User: What chemical problem does this site on a bacterial alanine acetyltransferase pose for a minibinder?

Advisor: The site spans helices, strands and loops, and it mixes aromatic side chains with charged ones. A binder has to cover the greasy surfaces while offering partners to the polar groups it buries. All structures and outcomes here are predictions from modeled complexes, not measurements.

User: The target sequence is: MFSYSVNADTQMRLLEVRDADPLFALLDQSRSYLREWLPFVDGTRTAKDTQDFIQGGLQQYASNNGFELGIWYRGELAGVLGLHYIHWPNRLTSIGYWMGERFQGRAIMTNACRALTDILFKEYGLNRVEIRVASQNLKSRAIPERLGFQNEGCRRQAEWLYDHYVDHVIYGMLAQDWKV

The starting binder is: MKVEYKGKELNVFLPKNITEEEREEFLEALRENLPAIVKFKKPVAFLVESPSGRYVIFVDEEGNVFVRKLFY

The first step is Ala45→Leu, in the binder's third strand. The alanine rests against target Asn65 and Tyr85. How does it fare?

Advisor: It ranks lower than the start, which remains the incumbent, the best design so far. The leucine variant has no reliable modeled placement, so crowding is only a guess.

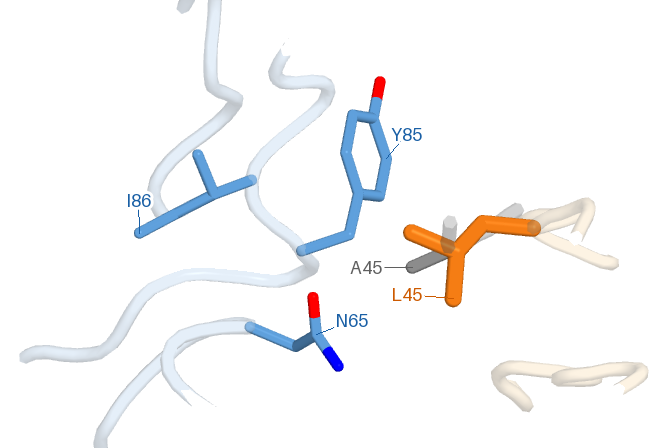
Binder Ala45→Leu near target Asn65, Tyr85 and Ile86, with the old side chain gray, the new one orange and target residues blue. Each close-up shows one of several predicted models, with close polar atoms joined by dashes; some don't hold up in repeat predictions, and the text doesn't count them.

User: What about Gly53→Val, in the binder's fourth strand? The glycine only grazes target Pro39.

Advisor: This ranks lower and is dropped. The complex is too uncertain to read contacts from. Valine may be unable to adopt a backbone shape that glycine allows.

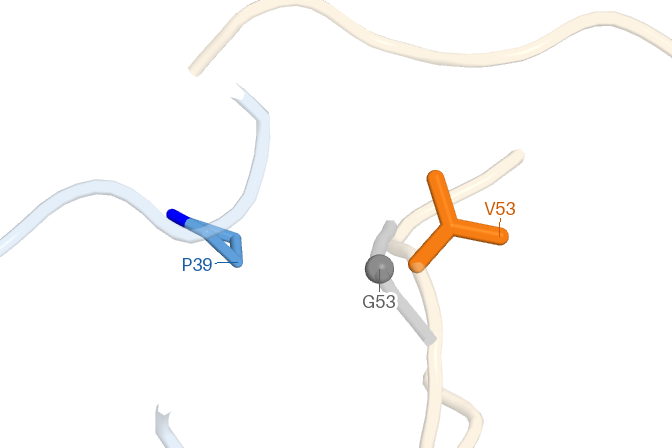
Binder Gly53→Val beside target Pro39.

User: Next is Leu70→Lys, in the binder's tail, where leucine lies against target His84.

Advisor: The ranking is essentially unchanged, so leucine stays. Lysine keeps the His84 contact, forms a salt bridge with target Glu68, and hydrogen-bonds to target Gln60 and the Leu83 backbone. Other contacts come and go across the interface. The cost of stripping water from a charge may cancel what the new bonds offer.

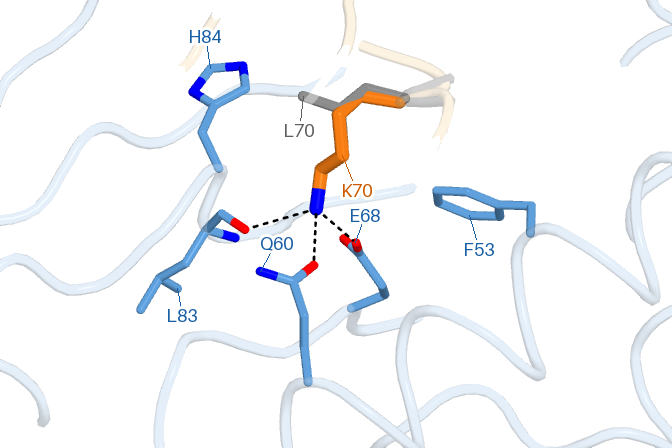
Binder Leu70→Lys with target Phe53, Gln60, Glu68, Leu83 and His84.

User: And Arg54→Gly, in the fourth strand? The arginine leans on target Pro39 and forms a salt bridge with target Glu159.

Advisor: Glycine ranks lower, and the incumbent stands. No dependable binding arrangement emerges. Removing the side chain necessarily forfeits the salt bridge, and glycine may also loosen the strand.

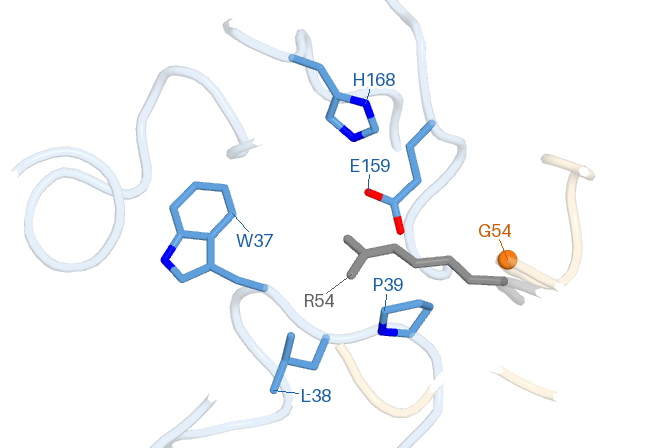
Binder Arg54→Gly near target Trp37, Leu38, Pro39, Glu159 and His168.

User: What does Ala45→Gly do, taking away the methyl group that meets target Asn65 and Tyr85?

Advisor: It ranks far higher and becomes the incumbent. Glycine itself only brushes target Asn65, Tyr85, Ile86 and His87, but the preceding binder loop gains contacts. Binder Lys42 and Val44 settle against target Pro89, and binder Pro43 makes a backbone-to-backbone hydrogen bond with target Trp88. Even a methyl group may have been holding this segment off the target.

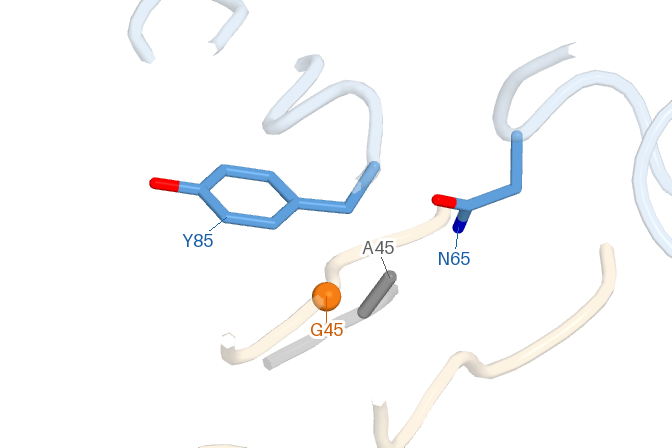
Binder Ala45→Gly beside target Asn65 and Tyr85.

User: With Gly45 in place, consider Arg68→Asn in the binder's fifth strand. The arginine lies along target Phe53 and Gly56 and hydrogen-bonds to their backbone. It also bonds to target Gln60 and pairs with target Glu68.

Advisor: The substitution ranks lower and is set aside. Asparagine retains only the contact and backbone bond with target Gly56, although binder Glu49 gains a hydrogen bond to target His168. A short, neutral side chain apparently cannot replace arginine's reach and charge.

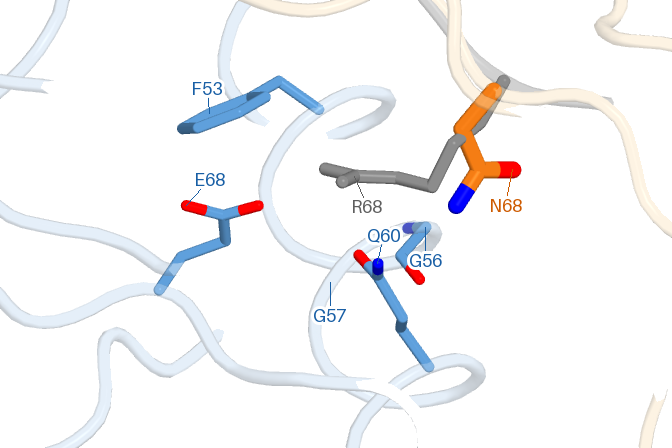
Binder Arg68→Asn with target Phe53, Gly56, Gly57, Gln60 and Glu68.

User: How about Gly45→Ile, where the glycine lightly meets target Asn65 and the stretch from Tyr85 to His87?

Advisor: Isoleucine ranks far lower, so glycine stays. It presses against target Tyr85 and His87, and binder Val56 reaches target His84. However, binder Phe40 loses target Pro89, and binder Lys42 loses both Trp88 and Pro89. The branched side chain probably props the loop away.

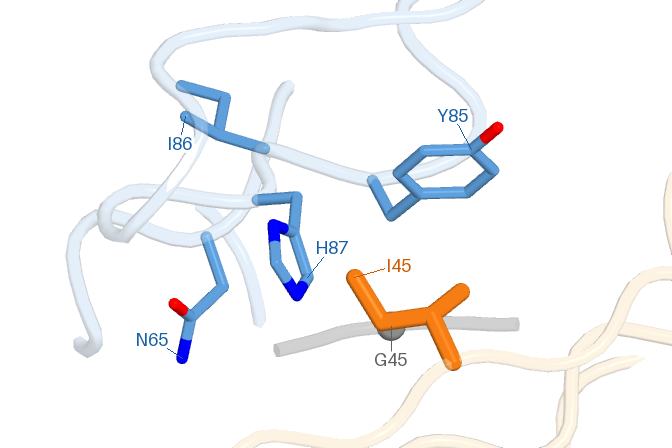
Binder Gly45→Ile with target Asn65, Tyr85, Ile86 and His87.

User: And Gly45→His, putting a flat, polar ring into that same spot by target Tyr85?

Advisor: That also ranks far lower and is discarded. Histidine contacts target Tyr85, while binder Phe40 and Lys42 lose the same contacts as before. Since alanine, leucine, isoleucine and histidine all trail glycine, the likely constraint is space rather than polarity.

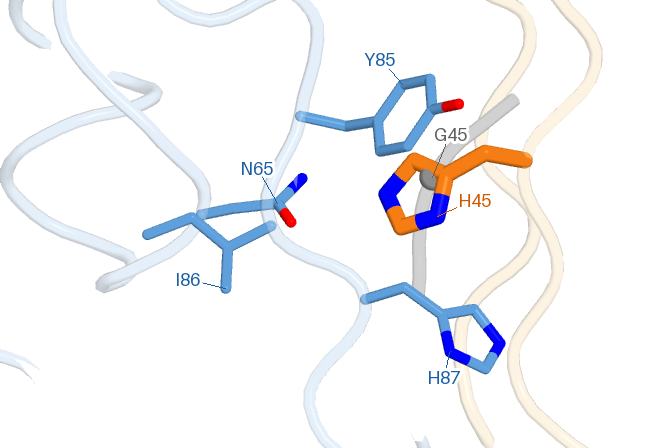
Binder Gly45→His with target Asn65, Tyr85, Ile86 and His87.

User: The next step is Arg68→Phe, replacing the binder's link to target Phe53, Gly56, Gln60 and Glu68.

Advisor: The design ranks far lower, and arginine is kept. The ring covers target Phe53, Gly56, Gly57 and Gln60 but supplies none of arginine's hydrogen bonds or charge. Binder Phe40 and Lys42 also lose their hold on the target, suggesting a wider shift. Nonpolar coverage seems a poor trade for the polar network.

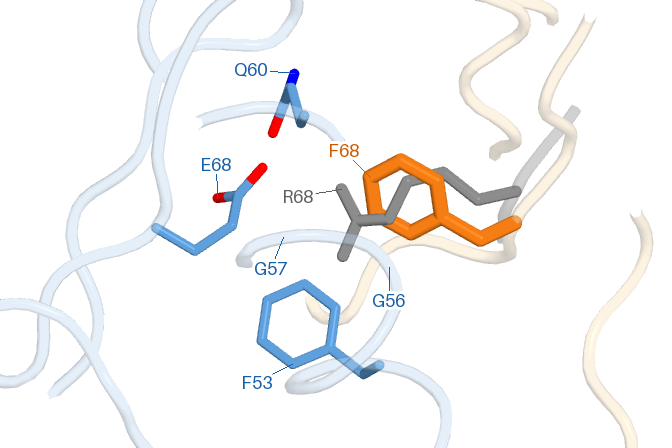
Binder Arg68→Phe with target Phe53, Gly56, Gly57, Gln60 and Glu68.

User: What happens with Phe46→Tyr, in the third strand? The phenylalanine makes only glancing contact with target Tyr85.

Advisor: It ranks about level with the incumbent and is not adopted. Tyrosine rests against target His87, but its hydroxyl finds no hydrogen-bond partner on the target, which may explain why little changes.

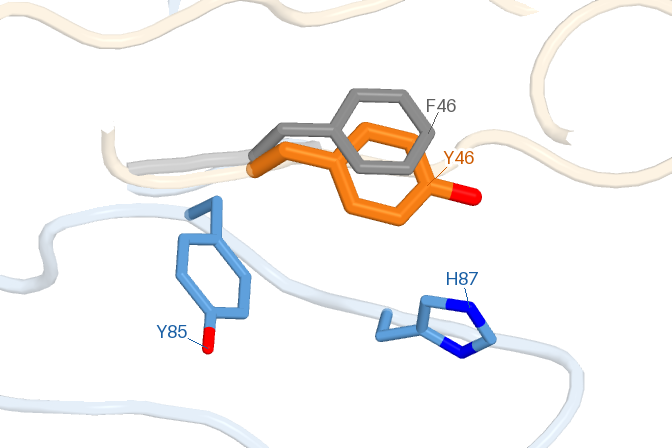
Binder Phe46→Tyr near target Tyr85 and His87.

User: What of Arg68→Gln, again where the arginine bonds to the target's helix and to its Glu68?

Advisor: Glutamine ranks lower, leaving the incumbent in place. It touches target Gly56 and makes none of the original polar links. All three replacements lose the salt bridge and the bonds to target Phe53 and Gln60, so that network probably matters, though its parts cannot be separated.

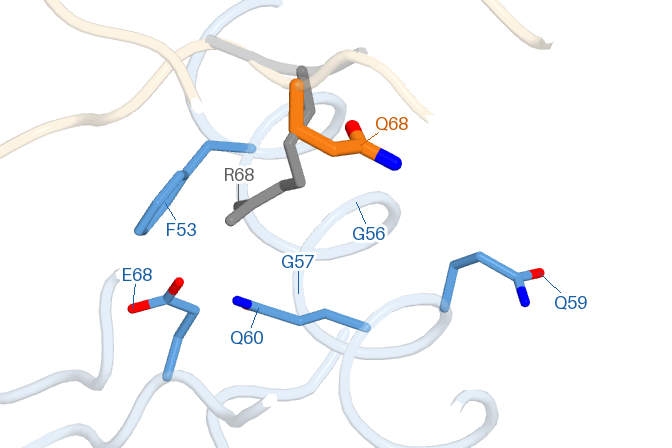
Binder Arg68→Gln with target Phe53, Gly56, Gly57, Gln59, Gln60 and Glu68.

User: Now Phe71→Met, in the binder's tail. The ring sits among target Phe40, Thr44, Asp49, Thr50 and Phe53, and the residue's backbone hydrogen-bonds to target Trp98.

Advisor: Methionine ranks higher and is carried forward with Gly45. It keeps the Trp98 bond and the same neighbors except Asp49. A flexible, nonpolar chain may fit this pocket more easily than a rigid ring. The contacts alone do not explain the gain, since binder Tyr72 also loses target Tyr97 and binder Glu49 approaches the like-charged target Glu159.

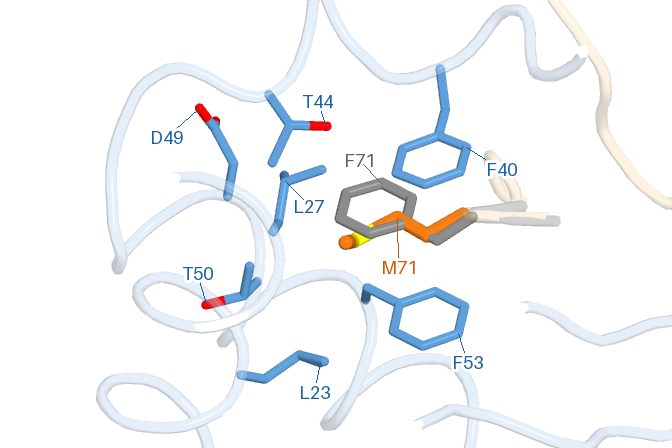
Binder Phe71→Met among target Leu23, Leu27, Phe40, Thr44, Asp49, Thr50 and Phe53.

User: The binder's own Phe40 sits in a loop against target His87 and Pro89. What does Phe40→Tyr do?

Advisor: The rank holds roughly steady, and phenylalanine stays. Tyrosine meets the same target residues, so the added hydroxyl appears to contribute little.

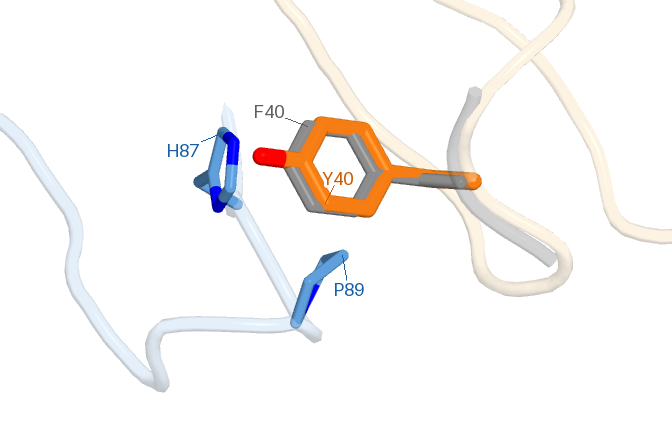
Binder Phe40→Tyr beside target His87 and Pro89.

User: And Phe40→Ser, which removes that binder ring from target His87 and Pro89?

Advisor: Again the rank is much the same, and the incumbent remains. Serine just skims target Pro89, so the ring seems dispensable. That also suggests its lost contact was not the main cause of the earlier large drops.

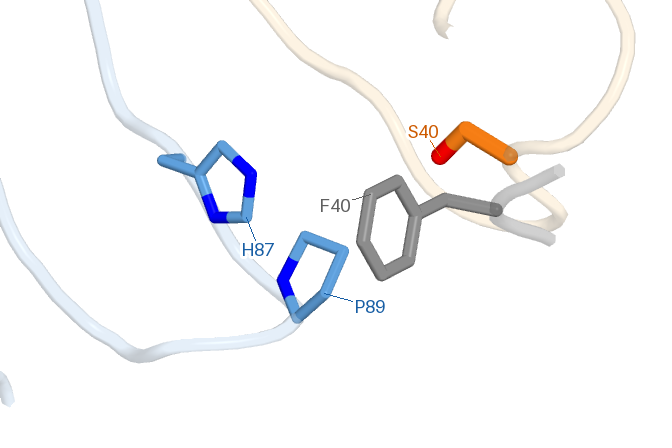
Binder Phe40→Ser beside target His87 and Pro89.

User: How does Pro51→Arg fare? This binder loop proline has only slight contact with target Trp160.

Advisor: It ranks on a par with the incumbent and is not kept. Arginine lies against target Trp160, and binder Glu49 is no longer close to target Glu159. Both look favorable, so the contacts leave the flat result unexplained.

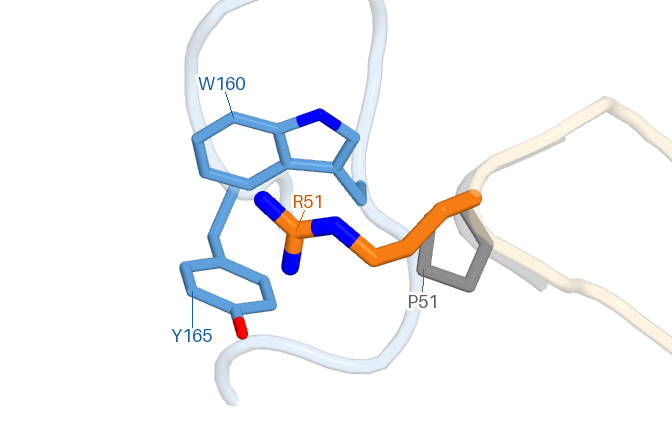
Binder Pro51→Arg near target Trp160 and Tyr165.

User: Then there is Lys42→Ile. This binder loop lysine rests on target Trp88 and Pro89, near the positive charge of target Arg91.

Advisor: Isoleucine ranks lower, so lysine stays. It still touches target Trp88 and Pro89 and removes the like-charge pairing, so the contacts offer no clear reason. Perhaps a long, flexible chain suits this loop better than a branched one.

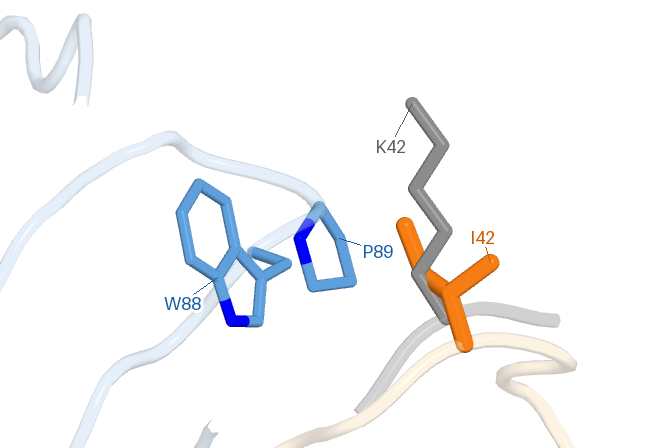
Binder Lys42→Ile beside target Trp88 and Pro89.

User: Which design comes out best overall?

Advisor: The one carrying Ala45→Gly + Phe71→Met. It ranks far higher than the start, and its interface is predicted with confidence.

Its sequence is: MKVEYKGKELNVFLPKNITEEEREEFLEALRENLPAIVKFKKPVGFLVESPSGRYVIFVDEEGNVFVRKLMY

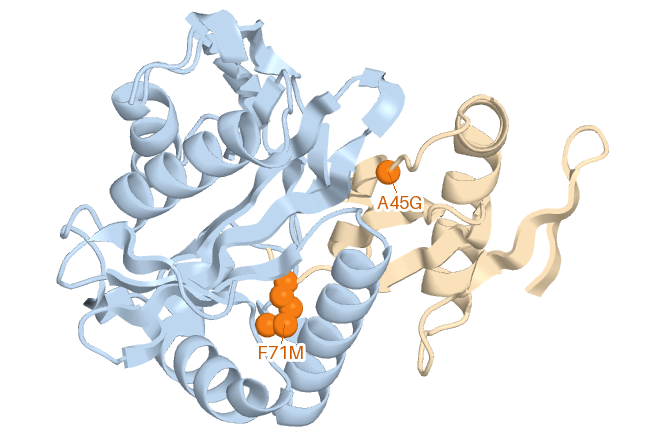
The whole final complex, with the target pale blue, the binder pale orange and side chains that differ from the start as orange spheres.

User: So what does this target want from a binder?

Advisor: The predictions favor glycine at binder position 45, apparently so that the preceding loop can lie close to target Trp88 and Pro89. They favor arginine at binder 68, which combines bonds to the target's helix with a salt bridge to its Glu68. At binder 71, flexible methionine is preferred to phenylalanine. Binder Lys42, Gly53 and Arg54 are worth keeping, though each rests on a single comparison, with uncertain models for the latter two.

Other modeled contacts remain untested. Binder Tyr72 nestles among target Phe53, Val80 and His84 and hydrogen-bonds to target Glu68. Binder Glu49 pairs with target Arg132 and Arg155, binder Leu47 covers target His84 and Tyr85, and binder Phe58 lies along the target's helix from Gln59 to Ser63.

Binder positions 40, 46, 51 and 70 tolerate the substitutions tried, and added contacts there bring no clear predicted gain. Overall, the predictions favor avoiding a side chain at 45, neutral replacements for the arginines at 54 and 68, and branched residues at 42 and 53.